# Design review: an antibody Fv against a Clostridium DUF3139 domain-containing protein

The surface this antibody covers on its target, a DUF3139 domain-containing protein from Clostridium, consists largely of strands, with neighbouring loops and two glutamates from helices. It mixes aromatic rings with arginines, glutamates and small polar side chains.

Target sequence: MKIFQKKYIFITIFILLAFNNIFLRYRIFSIGDQKEREQILSSTIWKLHKEGYDAKEIKNITVQYNALKGGLLPYEVLVVFSTNPSRAYLYSWVDVHKKGKEVERIGECASNF

Starting Fv: VH: QVQLQQSGPELVKPGASVKMSCKASGYTFTRYNIGWVKQRTGQGLEWIGEIDPGNGNTYYNEKFKDKATLTADKSSNTAYMQLSSLTSEDSAVYFCAREGNLPLGGFAYWGQGTTVTVSS VL: DIELTQSPASLSASVGETVTITCRASGNLYKHLAWYQQKQGKSPQLLVYKASTLADGVPSRFSGSGSGTQYSLKINSLQPEDFGSYYCQHPNGNNTITFGGGTKLEIK

Predicted starting complex, target first:
């Protein structure tokens, strides 16, 4: 009985660790690198500020990551303005080497908030 | 240089349909929406709708939702508007326009207009 | 949707005069207002965006101002080429766009 319970405890712990590892790997694949997300987000906020937009005008700003996107620019920033909440504006790095750390508007899409 | 070249004038009969074009050049066609604007002789500007050429999504003024159909062809960098069930009220100049580079910056680039005349 | 009311509907002025055209909104625009000039038989042309930013190539005698629900376009020292129609415009929150009714500026 005690040996049998210890076996189940060890098996349970290993299963939980395996699920946790798989979950963490899935999260990294889904959301990307935290430093890269912070860098493009901060660059986009500075770009918007230089263009004359302030916090009151911005309803939502979100970093999107696509690990399956071809090329060198898997990160995009979606910007939603309060005056047109059904539309998101897409920003990405101007340059794949991030020279000058500048982003540009690369498109737009529908926004669900 | 961003350019929007529209198709030539159309003379059509009531009840018919017409399809006009707006050929874009000088930029990446899929990056910006193309808007469409109606102006009757001596009247103001009415926004009809716009299209996202990258994904084909459309947005319509409710007044024109059953009148106009917007499409785009990425391979030819051309947006289209079809007007159906034409009446004399549809006689107007129709413009295509592209927004400026900044979000919410207005229509910075305009086509020359396509005149539609509906004659009975 | 937000409604835009332009005034006056028409305006007569002489070359060299200063004129002001107004656009009143039914709700706060957060300065997302554009102004267009349209000369007879021509396409509209963007003059001002974000309430006060001049578009490229627009003469400095044009200026935009305003906030909230009240916006103005001022034309200093009118030139012969400034006569025509003027429209304000705002994007709505449902991906639609509203134009004002227009102001026709005529030579006196």
């Amino acid at each position: 009985m005690k040996i049998f319970q210890k076996k189940y405890i060890f098996i349970t712990i290993f299963i939980l660790l395996a699920f946790n590892n798989i979950f963490l790997r899935y999260r990294i694949f889904s959301i990307g690198d935290q430093k890269e997300r912070e860098q493009i987000l901060s660059s986009t906020i500075w770009k918007l500020h230089k263009e004359g937009y302030d916090a009151k005008e911005i309803k939502n700003i979100t970093v999107q990551y696509n690990a399956l996107k071809g090329g060198l620019l898997p990160y995009e920033v979606l910007v939603v303005f309060s005056t047109n909440p059904s539309r998101a504006y897409l920003y990405s790095w101007v340059d794949v080497h991030k020279k000058g750390k500048e982003v540009e508007r690369i498109g737009e899409c529908a926004s669900n908030f | 240089q961003v350019q929007l070249q529209q198709s030539g004038p159309e003379l059509v009969k009531p009840g018919a349909s017409v399809k006009m074009s707006c050929k874009a050049s000088g930029y990446t066609f899929t990056r910006y929406n193309i808007g469409w604007v109606k102006q009757r002789t001596g009247q103001g500007l009415e926004w009809i709708g716009e299209i996202d050429p990258g994904n084909g999504n459309t947005y319509y003024n409710e007044k024109f939702k059953d009148k106009a159909t917007l499409t785009a062809d990425k391979s030819s960098n051309t947006a289209y508007m079809q007007l159906s069930s034409l009446t004399s009220e549809d006689s107007a100049v129709y413009f295509c326009a592209r927004e400026g580079n900044l979000p919410l910056g207005g229509f910075a680039y305009w086509g020359q207009g396509t005149t539609v005349t509906v004659s009975s | 949707d937000i409604e835009l009311t332009q005034s006056p509907a028409s305006l007569s002025a002489s070359v060299g005069e200063t004129v002001t055209i107004t656009c009143r909104a039914s709700g706060n625009l957060y300065k997302h207002l554009a102004w267009y000039q349209q000369k007879q038989g021509k396409s509209p042309q963007l003059l001002v965006y974000k309430a006060s930013t001049l578009a490229d190539g627009v003469p400095s005698r044009f200026s935009g101002s305003g906030s909230g629900t009240q916006y103005s376009l001022k034309i200093n020292s009118l030139q012969p080429e400034d006569f025509g129609s003027y429209y304000c415009q705002h994007p709505n929150g449902n991906n639609t766009i509203t134009f004002g009714g227009g102001t026709k500026l005529e030579i006196k």

Every structure and outcome here comes from prediction rather than measurement. Numbering is sequential along each chain and follows no antibody scheme. Each candidate is built on and compared with the template, the best design so far. The initial template is the starting Fv, which has no reliably modelled position on the target.

## 1. Heavy-chain Y59→D / light-chain N95→I

Heavy-chain Y59→D / light-chain N95→I is predicted to weaken binding. CDR-H2 trades an aromatic ring for a short acid, and CDR-L3 trades a hydrogen-bonding amide for a hydrocarbon. Neither design docks convincingly, so contacts cannot explain the loss. Both mutations are dropped.

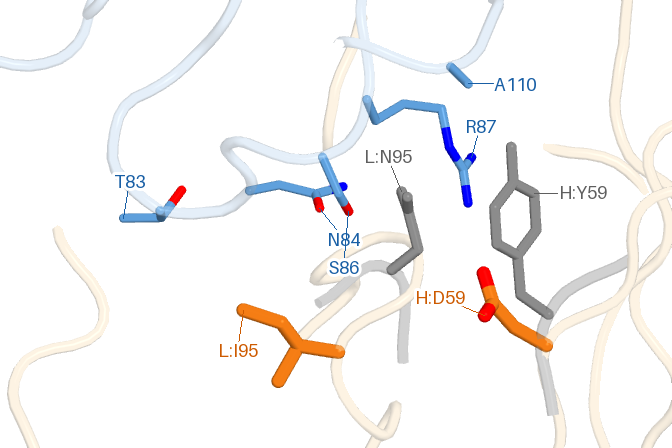
Heavy-chain Y59→D / light-chain N95→I, with old side chains in gray, new ones in orange, and target T83, N84, S86, R87 and A110 in blue. Here and below, any dashes link polar atoms that lie close in one sampled model; the text counts only contacts that most of the models share.

## 2. Heavy-chain E99→I/L102→G

Predicted binding with heavy-chain E99→I/L102→G worsens. CDR-H3 loses a negative charge and gains a flexible glycine. Either could be costly, but the pose remains uncertain. The template stays.

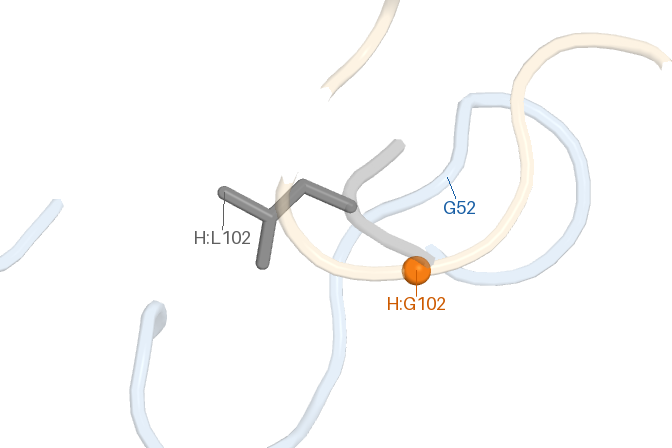
Heavy-chain L102→G near target G52, with the old binder laid onto the new pose.

## 3. Heavy-chain L102→D/L104→A

Once heavy-chain L102→D/L104→A is made, the modelled interaction with the target is undermined. Replacing both leucines strips hydrophobic surface from CDR-H3, a possible cause that cannot be checked without a dependable pose. Neither mutation is kept.

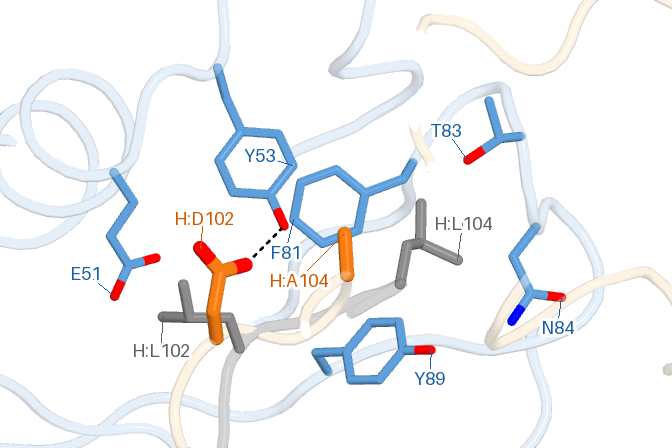
Heavy-chain L102→D/L104→A with target E51, Y53, F81, T83, N84 and Y89.

## 4. Heavy-chain E99→D/G100→W

The expected effect of heavy-chain E99→D/G100→W is weaker binding. The acid keeps its charge but loses reach, while tryptophan adds bulk and may restrict how CDR-H3 bends. Placement is still unresolved, and the pair is discarded.

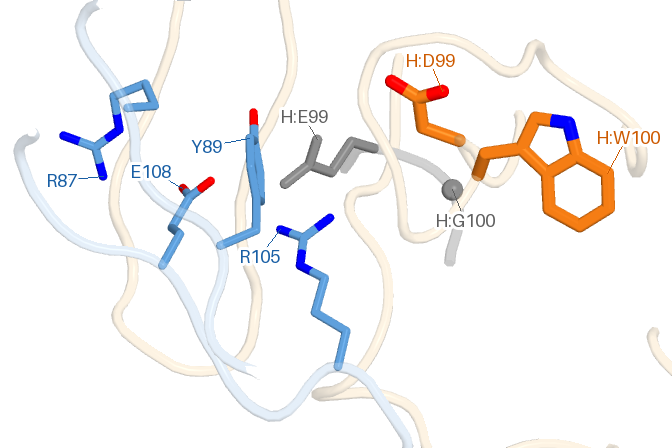
Heavy-chain E99→D/G100→W with target R87, Y89, R105 and E108.

## 5. Heavy-chain Y59→D / light-chain L29→A

Heavy-chain Y59→D / light-chain L29→A weakens computed binding and is dropped. No trustworthy contacts emerge. Heavy-chain Y59→D has now lost alongside two different partners, which casts suspicion on it, although shrinking the CDR-L1 leucine could also matter.

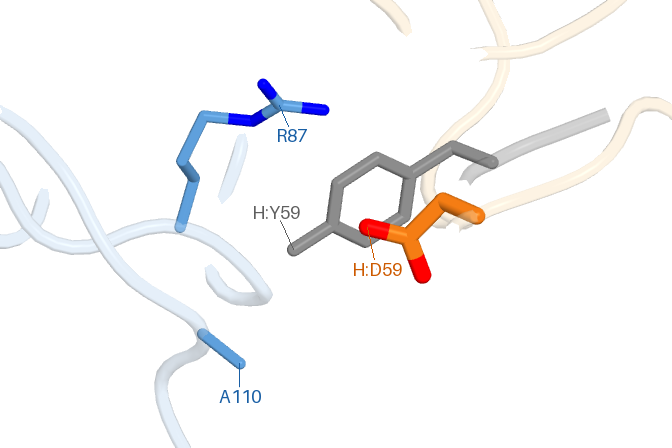
Heavy-chain Y59→D with target R87 and A110.

## 6. Heavy-chain N57→S/G100→D

Binding with heavy-chain N57→S/G100→D is predicted to worsen. A polar side chain shortens in CDR-H2, and an acid replaces a CDR-H3 glycine. With no settled pose, the cause stays open and the template is unchanged.

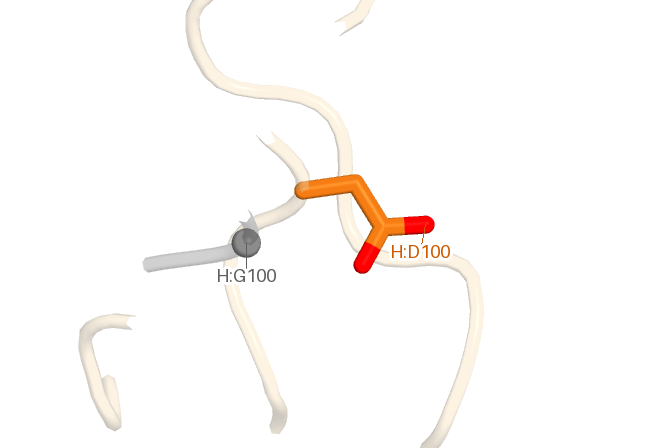
Heavy-chain G100→D, with no target residue close enough to draw.

## 7. Heavy-chain N101→F/L104→V

With heavy-chain N101→F/L104→V in place, the computed interaction is weaker. CDR-H3 gains an aromatic ring and exchanges a leucine for the shorter valine. The added ring brings no well-defined docking, and both mutations are set aside.

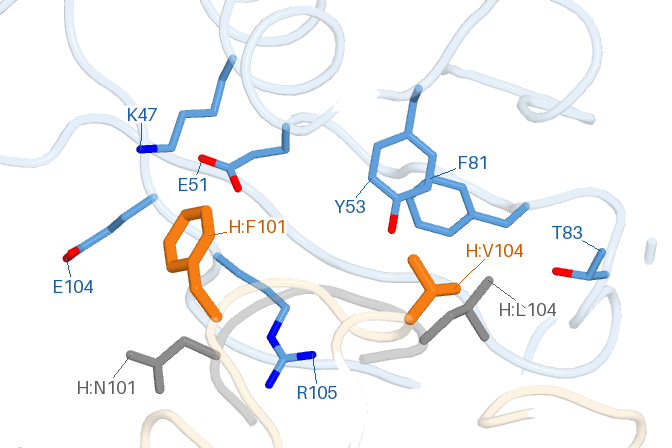
Heavy-chain N101→F/L104→V with target residues including E51, Y53, F81 and R105.

## 8. Heavy-chain D52→Y/E99→W

The predicted effect of heavy-chain D52→Y/E99→W is that binding gets weaker. Acids in CDR-H2 and CDR-H3 become large aromatics, which may be hard to accommodate, though the pose is too uncertain to tell. The template stays.

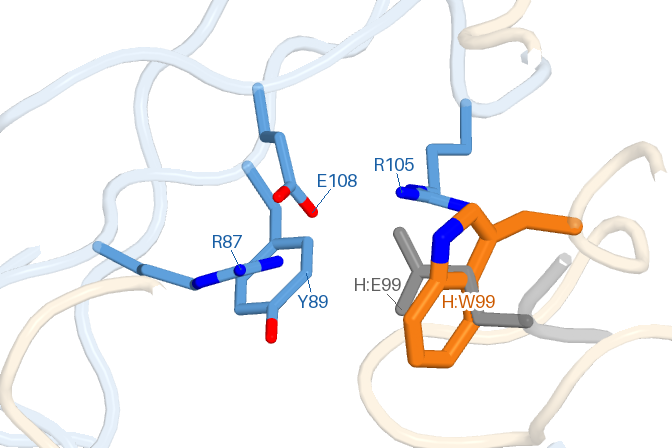
Heavy-chain E99→W with target R87, Y89, R105 and E108.

## 9. Heavy-chain L104→A / light-chain N95→T

Heavy-chain L104→A / light-chain N95→T weakens predicted binding and is discarded. Each candidate that shortens heavy-chain L104 or replaces light-chain N95 has lost so far. Either side chain may be useful, but paired mutations and an unresolved pose leave that unproven.

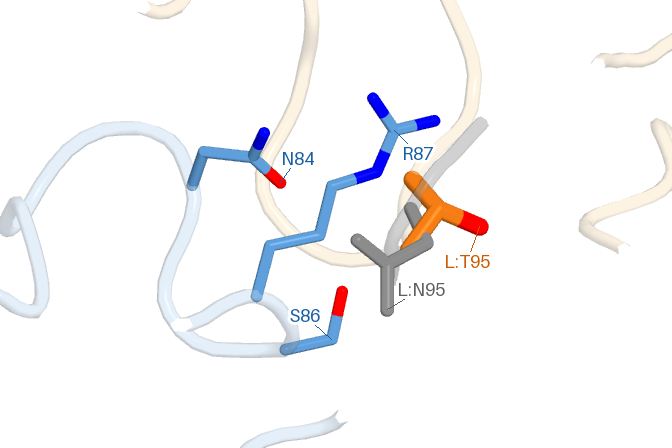
Light-chain N95→T with target N84, S86 and R87.

## 10. Heavy-chain L104→M / light-chain N94→L

Modelled binding with heavy-chain L104→M / light-chain N94→L holds about level. Unlike the template, this candidate has interpretable contacts. Heavy-chain M104 rests against target Y53 and F81, while light-chain L94 only grazes target N84, S86 and R87. Methionine plausibly suits the two rings because it is long and hydrophobic, whereas the polar patch offers leucine little. Without a clear gain, the starting Fv remains the template.

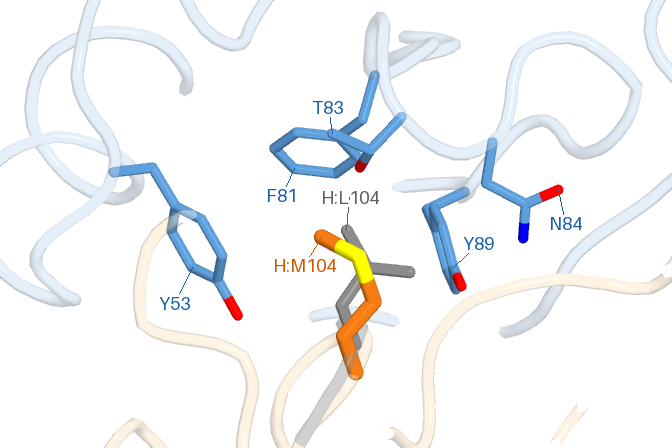
Heavy-chain L104→M with target Y53, F81, T83, N84 and Y89.

## 11. Heavy-chain D52→N/L102→S

Once heavy-chain D52→N/L102→S is made, the predicted interaction is greatly strengthened. Where the template has no settled contacts, heavy-chain N52 in CDR-H2 hydrogen-bonds to both the backbone and side chain of target E108. Aspartate would probably be repelled by that glutamate, while asparagine is similar in size, neutral and able to donate hydrogen bonds.

Heavy-chain S102 in CDR-H3 merely brushes target E51, Y53 and R105. The contacts point toward the asparagine, but a small serine might also let the loop settle, and the two effects are not separated. This candidate becomes the template.

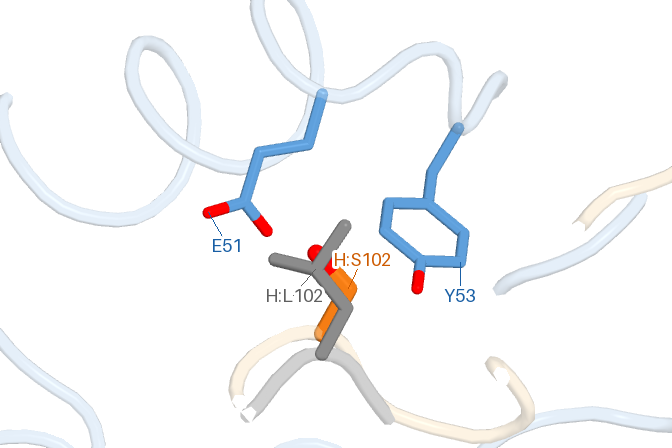
Heavy-chain L102→S with target E51 and Y53.

## 12. Heavy-chain R31→Y/Y32→R

The expected effect of heavy-chain R31→Y/Y32→R is stronger binding. In CDR-H1, heavy-chain Y31 keeps the old arginine's packing against target I106 but gives up its salt bridge to target E104. Heavy-chain R32 lies against target R105, as the tyrosine does in the template, and adds a hydrogen bond to its backbone despite the nearby like charges.

Elsewhere, the backbones of heavy-chain G100 and N101 gain hydrogen bonds to target R105, and heavy-chain N33 gains one to target E108. Heavy-chain E99 stops packing against target R105, and light-chain K50 loses its salt bridge to target E57. The richer hydrogen bonding seems to outweigh those losses. Both mutations carry forward.

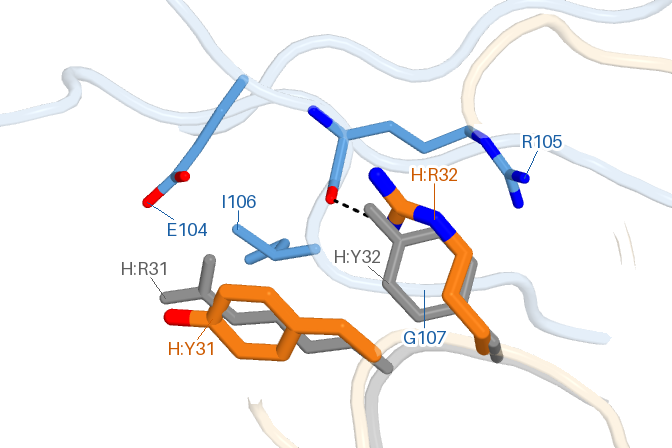
Heavy-chain R31→Y/Y32→R with target E104, R105, I106 and G107.

## 13. Heavy-chain N101→D / light-chain L29→I

Heavy-chain N101→D / light-chain L29→I improves predicted binding. Heavy-chain position 101 in CDR-H3 bonds to target R105 through its backbone both before and after, and light-chain position 29 in CDR-L1 makes no lasting target contact with either side chain. Heavy-chain Y59 loses its packing against target E108, and that glutamate now lies near the like-charged heavy-chain E50.

These contacts do not explain the gain. The new acid may complement target R105 at a distance, or isoleucine may support its own loop. The pair joins the template.

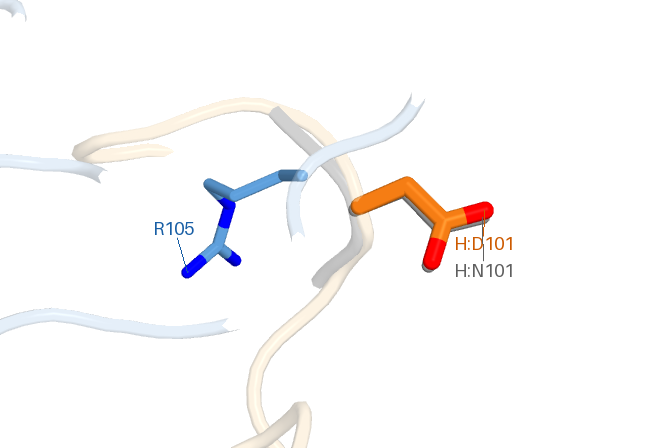
Heavy-chain N101→D with target R105.

## 14. Heavy-chain N52→Y / light-chain N95→S

Computed binding with heavy-chain N52→Y / light-chain N95→S worsens. The tyrosine leans on target G107 and E108 but loses the asparagine's hydrogen bonds to the latter. In CDR-L3, light-chain N95 bonds to target N84, S86 and R87, whereas serine, probably too short, keeps no steady contact.

Light-chain N94 gains packing against target N84. Target E108 loses its packing with heavy-chain N33 and has heavy-chain E99 as its acidic neighbour in place of heavy-chain E50. Lost hydrogen bonds at the mutated sites are the likeliest cause, in unknown proportions. The template stays.

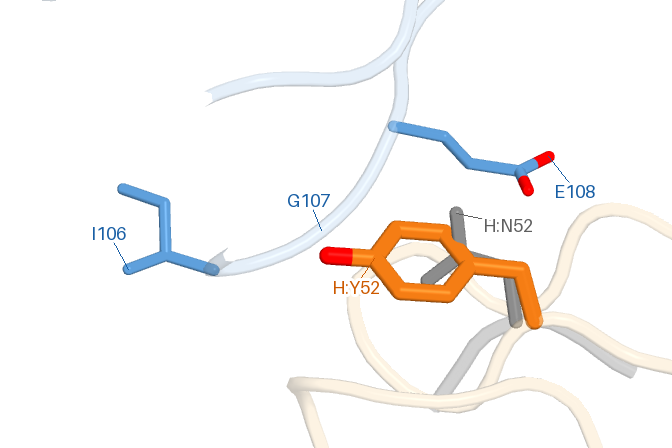
Heavy-chain N52→Y with target I106, G107 and E108.

## 15. Heavy-chain N52→R / light-chain G93→A

Once heavy-chain N52→R / light-chain G93→A is made, the modelled interaction is undermined. The arginine packs against target E108 and forms a salt bridge with it, but gives up the backbone hydrogen bond and approaches the positive target R87. Light-chain position 93 in CDR-L3 only skims target T83, N84 and S86 in either form.

Heavy-chain E99 gains a salt bridge to target R87 while nearing the like-charged target E108, and light-chain N95 gains packing against target R87. Meanwhile, target E108 loses packing from heavy-chain N33 and a hydrogen bond from heavy-chain Y59, and target R105 loses packing from heavy-chain P103. The new salt bridges apparently fail to repay this disruption, though the alanine may share the blame. Neither mutation is kept.

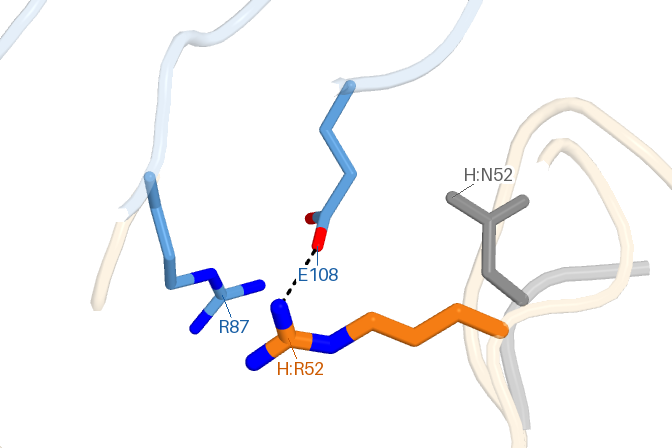
Heavy-chain N52→R with target R87 and E108.

## The resulting design

Candidate 13 is the overall best, with a confidently modelled interface and far better predicted binding than the start. It carries heavy-chain R31→Y/Y32→R/D52→N/N101→D/L102→S and light-chain L29→I.

Final Fv: VH: QVQLQQSGPELVKPGASVKMSCKASGYTFTYRNIGWVKQRTGQGLEWIGEINPGNGNTYYNEKFKDKATLTADKSSNTAYMQLSSLTSEDSAVYFCAREGDSPLGGFAYWGQGTTVTVSS VL: DIELTQSPASLSASVGETVTITCRASGNIYKHLAWYQQKQGKSPQLLVYKASTLADGVPSRFSGSGSGTQYSLKINSLQPEDFGSYYCQHPNGNNTITFGGGTKLEIK

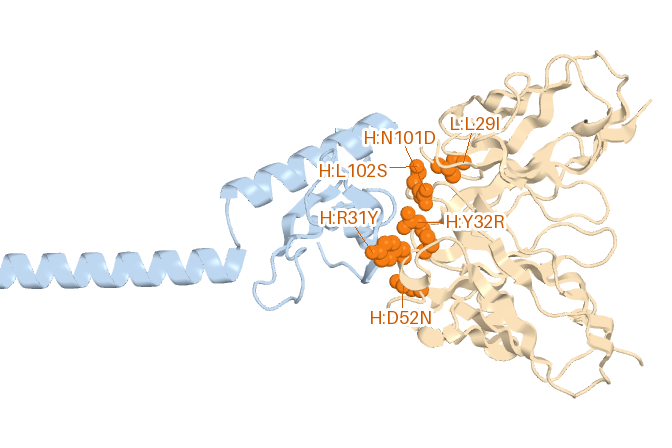
The whole final complex, with the target in pale blue, the binder in pale orange and side chains that differ from the start as orange spheres.

## What this target wants from a binder

The predictions favor hydrogen bonding along the target strand from R105 to E108. A compact, neutral amide at heavy-chain position 52 engages target E108, supported by heavy-chain N33 and Y59. Target R105 is held by a salt bridge from heavy-chain E99, by the backbones of heavy-chain G100 and D101, and by heavy-chain R32. Alongside, the ring of heavy-chain Y31 covers target I106.

On the aromatic patch, they favor hydrophobic packing. Heavy-chain P103 meets target Y53, F81 and Y89, and heavy-chain L104 meets target F81, with methionine apparently tolerated in its place. Heavy-chain position 102 can be small and polar.

Around these sites, the amide of light-chain N95 bonds to target N84, S86 and R87, and the acidic heavy-chain E50 pairs with target R87. Light-chain Y30 and H32 cover target T83, while light-chain K50 reaches target E51 and Y53.

Every mutation is tested in a pair, so the cautions are inferences. The predictions argue against an acid or a bulky side chain at heavy-chain position 52, against shortening heavy-chain L104, and against replacing heavy-chain Y59, E99 or G100 or light-chain N95. They favor preserving the hydrogen-bond network over adding a salt bridge at its expense.